# Fitting a helical minibinder to an EssD-like domain

An exposed stretch of beta strands poses an awkward chemical problem. Greasy side chains sit among charged residues and polar backbone groups, so a binder has to cover the former without stranding the latter. The target here is a Type VII secretion system protein with an EssD-like domain, from Sphingomonadaceae, and the binder has 86 residues. All structures and outcomes below are model predictions, untested by experiment.

Target sequence: MRRNGYTFDLDAIGRTKDVQGTINRGNPNARARREQSRAGLPDRRPTDDGGHFIAVRFNGPAEDFNHFAQDANFNRGAYRTIEDRWDKAEKAGKRVDVRIMAFYLGQSKRPSQIVVSYEVNGILYRRSFPNERQEKPNAKR

Starting binder: MKLFSFFSKKSKKILKKLKKKLEKKLKKQLKKNGGDIEKAFDAVYIILQKLMKFFRDNDDDDESDIFYDIMVYLWDLKNKYQKKSR

The two are predicted to dock like this:
């Protein structure tokens, strides 16, 4: 399904497995508090954030399929860092194409791995993250 | 830990070897699970997740790119198996 310039591919049990599009600002939507709070139930952890595949500042849709139960450290650290790179590039007038893939174990509504790629100025960046606390970024002096 | 950090120029060869090993494991898991595609891919994916955690803890960016390619490869392969089973 397509929303706000992004294509969302869902699996047979309604879990978002693939998100693709070009970063844009469109008309920013209000935060979807209900969808954020419900993301990943019943497999959501009490400490998870209701994360966005595509953040609100990038015209991410308000629907439930744009949300996932996300480890709070991952959301606020490594994922935010990538989003900030998208933000700076787009503000500088550069096209940013993104793909976000979510992997699930069994029937869990909580993704176990988030795989991200994006292209800026013909350069492809690729990252794979467990949906867990990201220990390495906090270990630096 | 140095498993893949030294071989950035040889990433393509390592990726090919990993794909072959993962396909072999996948076929074994399909037999073990009576052809259940979801269970077989879950088993392979769990192994990959442990490997990715191990290399991420050792701060090796080259291995991150390899695991990205492997995850995408498994993604595409799973889709092929699911379409054939229809």
């Amino acid at each position: 399904m397509r929303r706000n310039g992004y294509t969302f591919d869902l699996d047979a049990i309604g879990r978002t497995k693939d998100v693709q599009g070009t970063i844009n600002r469109g008309n920013p939507n209000a935060r979807a508090r209900r969808e954020q709070s419900r993301a990943g139930l019943p497999d959501r952890r009490p400490t998870d954030d209701g994360g966005h595949f595509i953040a609100v500042r990038f015209n991410g849709p308000a629907e439930d399929f744009n949300h996932f139960a996300q480890d709070a450290n991952f959301n606020r650290g490594a994922y935010r860092t990538i989003e900030d790179r998208w933000d700076k590039a787009e503000k500088a007038g550069k096209r940013v194409d993104v793909r976000i893939m979510a992997f699930y174990l069994g029937q869990s509504k909580r993704p176990s791995q988030i795989v991200v790629s994006y292209e800026v100025n013909g350069i492809l960046y690729r990252r794979s993250f467990p949906n867990e606390r990201q220990e390495k970024p906090n270990a630096k002096r | 830990m140095k498993l893949f950090s030294f071989f950035s120029k040889k990433s393509k060869k390592i990726l090919k070897k990993l794909k072959k090993k993962l396909e072999k494991k996948l076929k074994k898991q399909l037999k073990k699970n009576g052809g259940d595609i979801e269970k077989a891919f879950d088993a392979v994916y769990i192994i990959l997740q442990k490997l990715m955690k191990f290399f991420r803890d050792n701060d090796d960016d080259d291995e991150s790119d390899i695991f990205y390619d492997i995850m995408v490869y498994l993604w595409d392969l799973k889709n092929k198996y699911q379409k054939k089973s229809r």

At the start, binder helix 2 runs from target Leu105 toward Pro130, while helix 3 covers target Met101, Phe103 and Val115 and forms a salt bridge with Arg126. Each round mutates the current lead, initially this design, and is compared with it. Mutated positions always belong to the binder.

## The end of helix 2 and the following loop

Round 1 changes arginine 56 to leucine, and predicted affinity falls. The arginine rests against target Pro130 and hydrogen-bonds to Gln134. Leucine is shorter and cannot make that bond, which may be why the model no longer places the binder reliably.

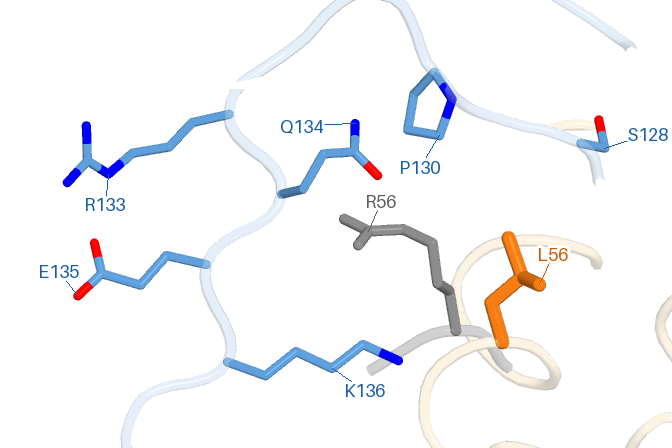
Arginine 56 (gray) to leucine (orange), with target residues in blue, including Pro130 and Gln134. Dashes in these pictures mark polar contacts in a single prediction; the discussion ignores those that don't recur across predictions.

Round 2, aspartate 59 to glycine, leaves predicted affinity about the same. The loop aspartate touches target Lys136, whereas glycine has no consistent partner. That contact appears dispensable.

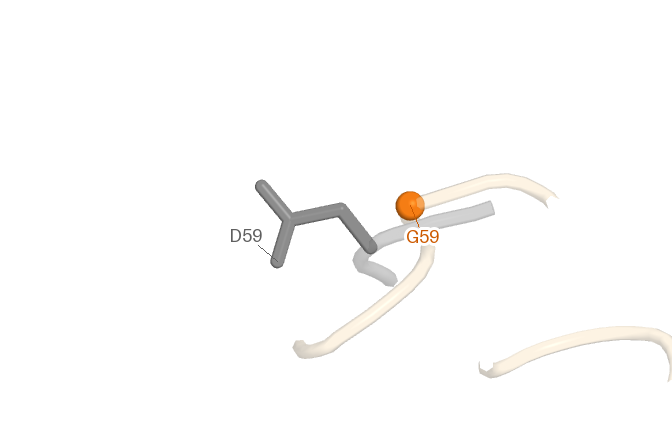
Aspartate 59 to glycine, with the old binder overlaid on the new pose and no target residue near enough to draw.

Round 3 pairs glutamine 49 to tyrosine with arginine 56 to phenylalanine, giving a much poorer predicted binder. Gln49 only grazes target Leu105, Ser112 and Gln113, while Arg56 has its Gln134 hydrogen bond to lose. With no trustworthy pose for the variant, either ring could be responsible.

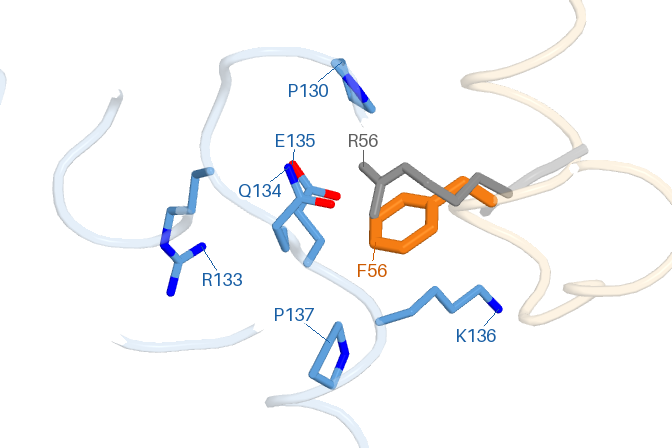
Arginine 56 to phenylalanine, overlaid on the earlier pose near target Pro130 and Gln134.

In round 4, arginine 56 to tryptophan and asparagine 58 to proline leave predicted affinity essentially unchanged. Tryptophan hydrogen-bonds to the target's Ser128 backbone and leans on Phe129 and Gln134. Proline brushes target Arg127, where asparagine had no regular contact. Like arginine, tryptophan offers a long reach and a flat hydrogen-bond donor, which may explain the tolerance. The starting design stays the current lead.

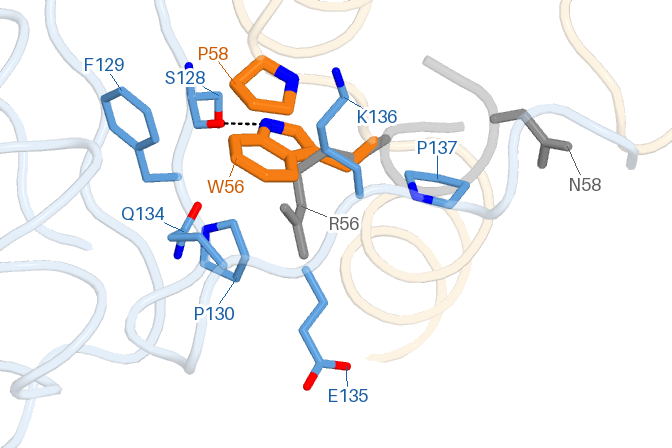
Arginine 56 to tryptophan and asparagine 58 to proline, near target Ser128, Phe129 and Gln134.

## The strand face from Phe103 to Ser128

Round 5 takes tyrosine 45 to methionine, and predicted affinity holds steady. The helix 2 tyrosine contacts target Phe103 and Gln113 and hydrogen-bonds to Ser112. Methionine gives up the bond but lies against Phe103 and Leu105, so hydrophobic contact may compensate. A new salt bridge from binder Asp61 to target Arg127 could also help.

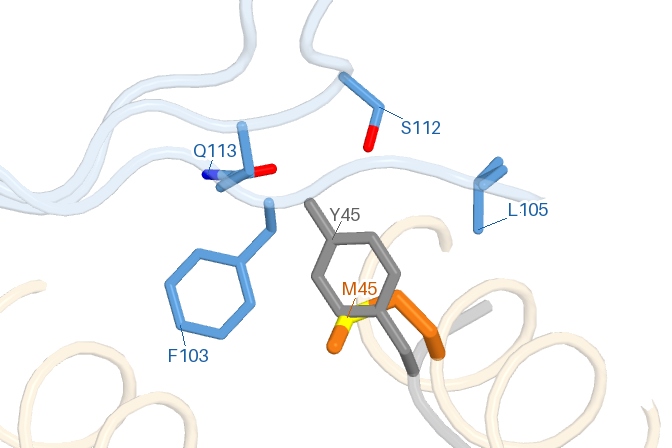
Tyrosine 45 to methionine, beside target Phe103, Leu105, Ser112 and Gln113.

Tyrosine 68 to asparagine, in round 6, yields a comparable predicted binder. This helix 3 tyrosine covers target Val115, Ser117 and Arg126 and hydrogen-bonds to Ser117. Asparagine instead bonds to the backbone of Arg126 and Ser128, apparently an even trade.

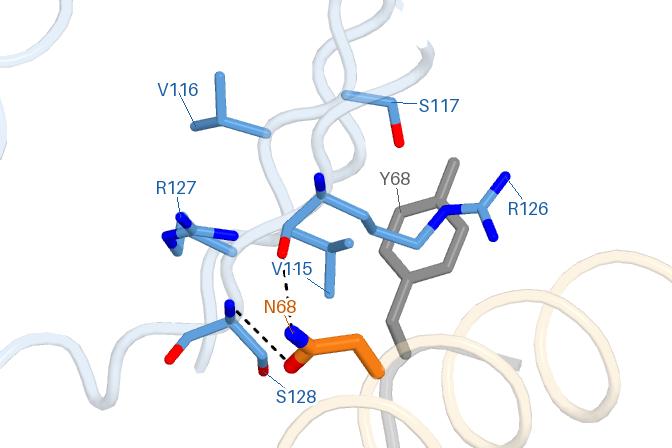
Tyrosine 68 to asparagine, with target Val115, Ser117, Arg126 and Ser128.

Predicted affinity is lower in round 7, which combines serine 64 to tyrosine with valine 72 to methionine. In the current lead, these helix 3 residues skim target Ser128 and touch Met101, respectively. Crowding by the larger replacements is plausible, but the variant's pose is too uncertain to tell.

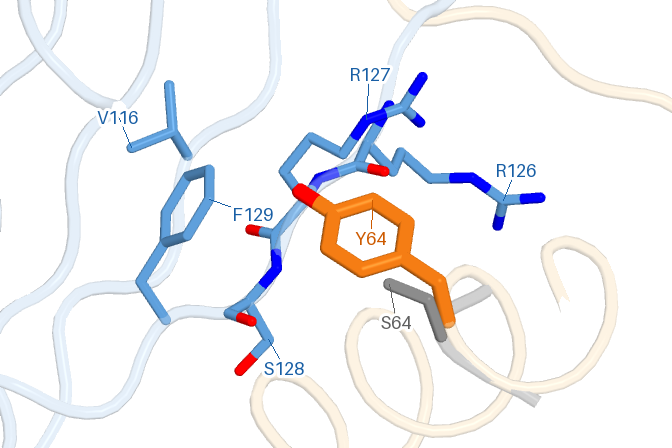
Serine 64 to tyrosine, overlaid on the earlier pose near target Arg127 and Ser128.

Round 8 changes leucine 74 to tyrosine, and predicted affinity rises. Leucine has no lasting target contact, but tyrosine reaches from helix 3 to target Phe103, probably covering more of that exposed ring. The binder's Asp59 contact with target Lys136 disappears. This variant becomes the current lead.

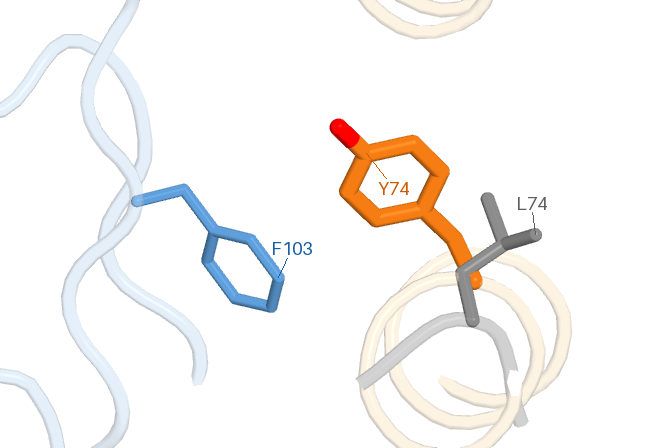
Leucine 74 to tyrosine, next to target Phe103.

## Along helix 2, from target Leu105 to Pro130

Round 9 brings leucine 3 to lysine and glutamine 49 to leucine, and the result is a better predicted binder. Neither residue at position 3 engages the target consistently here. At 49, a hydrogen bond to target Ser112 gives way to nonpolar contact with the same residue. Leucine may be easier to bury and favors a helix, though the two effects cannot be separated. Both mutations join the current lead.

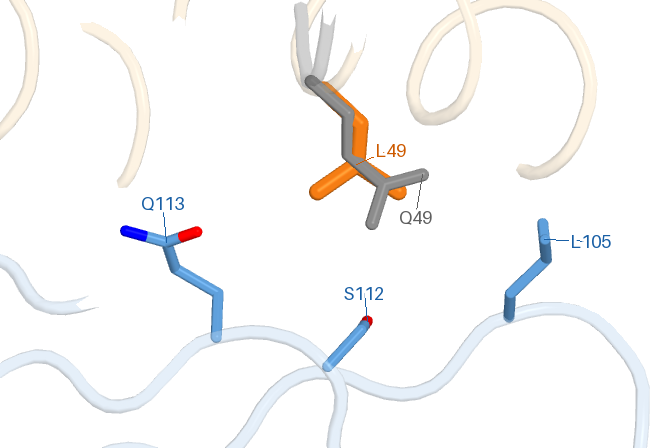
Glutamine 49 to leucine, near target Leu105, Ser112 and Gln113.

With serine 5 to leucine and methionine 52 to tryptophan in round 10, predicted affinity falls sharply. Position 5 has no stable contact before or after. Met52 sits against target Gln113, whereas tryptophan meets Pro130 and the binder shifts. Binder Arg56 loses Pro130 and Met71 loses Val115, suggesting that the bulky ring displaces useful contacts.

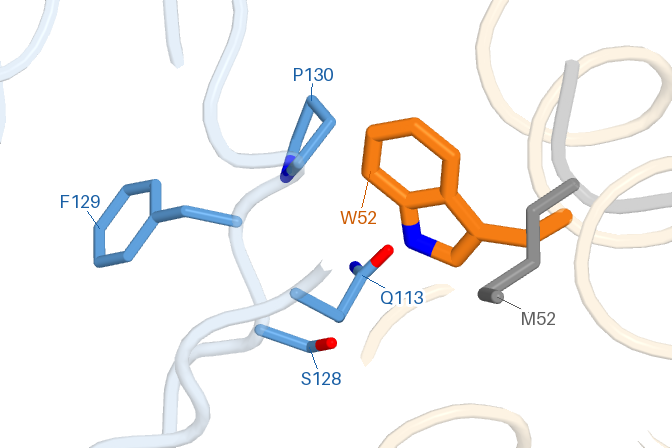
Methionine 52 to tryptophan, with target Gln113, Phe129 and Pro130.

Round 11, aspartate 42 to glutamate plus phenylalanine 67 to isoleucine, gives far lower predicted affinity. Asp42 touches target Leu105 and hydrogen-bonds to the Gly106 backbone, while Phe67 just reaches Ser128. No dependable pose emerges. Glutamate may be too long for that bond, or losing the ring may unsettle the binder's own fold.

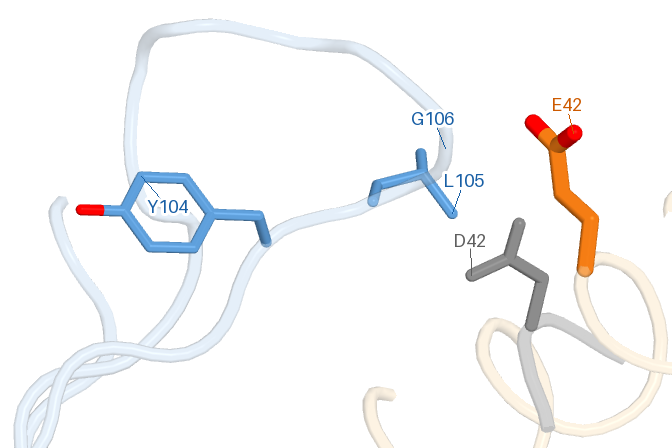
Aspartate 42 to glutamate, beside target Tyr104, Leu105 and Gly106.

Round 12 changes aspartate 42 to methionine and arginine 56 to lysine, producing a far poorer predicted binder. Again the model cannot settle on a pose. Methionine cannot reproduce the bond to target Gly106. Lysine keeps the charge but lacks the flat guanidinium of Arg56, which in the current lead bonds to the target's Ser128 backbone. Either loss could matter.

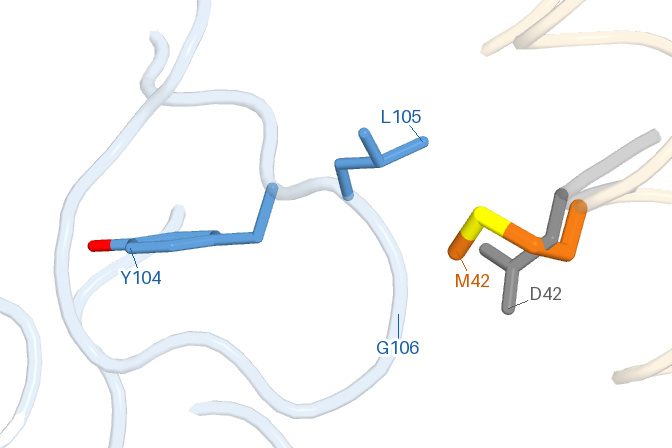
Aspartate 42 to methionine, near target Leu105 and Gly106.

Predicted affinity falls in round 13, with arginine 56 to glutamine and glutamine 82 to valine. The shorter residue at 56 loses the Ser128 bond and only skims target Pro130. Valine drops a faint contact with target Lys17. Lost reach at 56 seems the likelier cause, though it is not isolated.

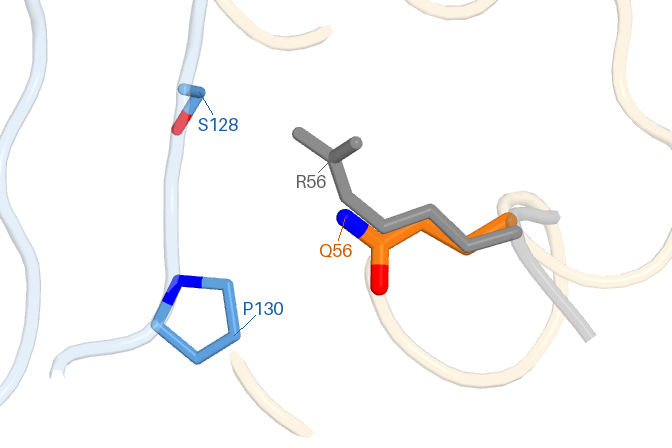
Arginine 56 to glutamine near target Ser128 and Pro130, with the old binder overlaid on the new pose.

## The Phe103 patch and the charged rim

Round 14 combines tyrosine 45 to leucine with aspartate 61 to alanine, and predicted affinity hardly moves. In the current lead, Tyr45 spans target Phe103, Tyr104 and Leu105 and hydrogen-bonds to Ser112 and the Gln113 backbone. Leucine keeps only Leu105, and alanine sheds light contacts with target Ala139 and Arg141. Binder Leu49 gains Gln113, but the contacts do not really explain so small a cost.

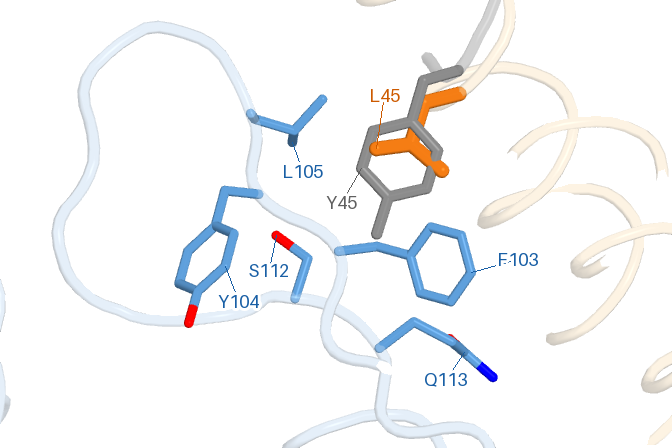
Tyrosine 45 to leucine, with target Phe103, Tyr104, Leu105, Ser112 and Gln113.

Round 15 makes three mutations, tyrosine 45 to histidine, lysine 53 to arginine and aspartate 65 to glutamine, and predicted affinity is higher. Histidine still covers target Phe103 through Leu105 and hydrogen-bonds to Ser112 and Gln113. Positions 53 and 65, previously without regular partners, now form a salt bridge with target Glu132 and a hydrogen bond with Arg126, respectively. The pose shifts, bringing binder Met52 onto target Phe129 and Pro130 and taking Asp42 off Leu105. The added polar pairings may help, but credit belongs to the set, which becomes the current lead.

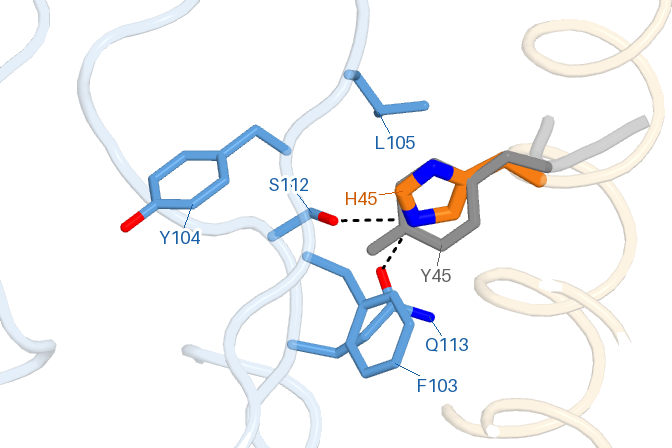
Tyrosine 45 to histidine, among target Phe103, Leu105, Ser112 and Gln113.

In round 16, histidine 45 to valine and tyrosine 68 to threonine make a much poorer predicted binder. Valine retains only a glancing contact with target Leu105. Threonine leaves Val115 through Ser117 and sits by Arg126 through Ser128. The binder shifts, and its Arg53 loses the Glu132 salt bridge. Both positions tolerated other residues earlier, so the trouble may be shrinking both together, or using beta-branched side chains that suit helices poorly.

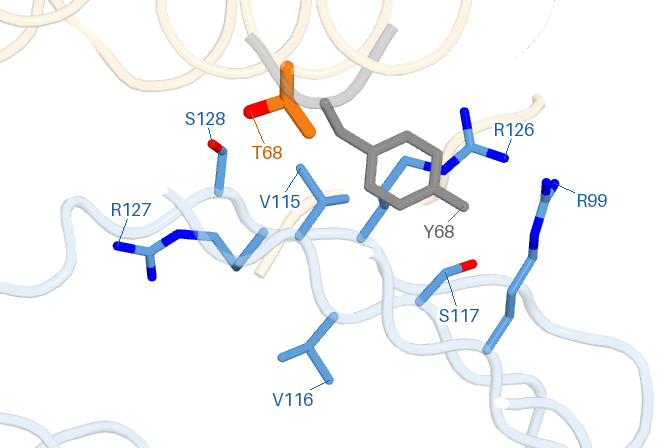
Tyrosine 68 to threonine, with target Val115, Ser117, Arg126 and Ser128.

## What this target wants

The best design comes from round 15 and carries Lys3, His45, Leu49, Arg53, Gln65 and Tyr74. Its predicted affinity is far higher than the starting design's, and its interface is modelled with confidence.

Final binder: MKKFSFFSKKSKKILKKLKKKLEKKLKKQLKKNGGDIEKAFDAVHIILLKLMRFFRDNDDDDESQIFYDIMVYYWDLKNKYQKKSR

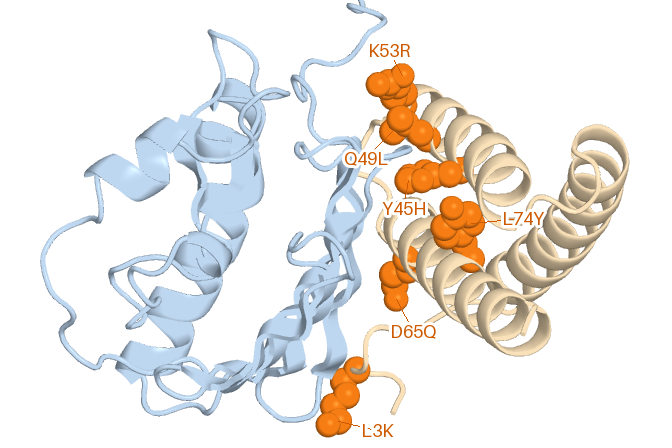
The final complex, with the target pale blue, the binder pale orange and side chains that differ from the start as orange spheres.

The predictions favor broad hydrophobic cover over target Met101, Phe103, Leu105 and Val115. Binder Ile46, Tyr68, Met71, Val72, Tyr74 and Trp75 supply it, and tyrosine at 74 is the only gain isolated to one mutation. Nearby, the favored combination is histidine at 45, which both covers and hydrogen-bonds, leucine at 49 and flexible methionine at 52.

Around the rim, the predictions favor complementary polar groups: binder Arg53 for target Glu132, Gln65 and Asp69 for Arg126, and Asp61 for Arg127. Position 56, beside target Pro130, appears to prefer a long side chain with a flat donor group, such as arginine or tryptophan.

They argue against leucine at 56 and, less certainly because the mutations came in pairs, against phenylalanine, lysine or glutamine there. The same caution applies to replacing Asp42, adding bulky rings at 49, 52 or 64, and placing small beta-branched residues at both 45 and 68.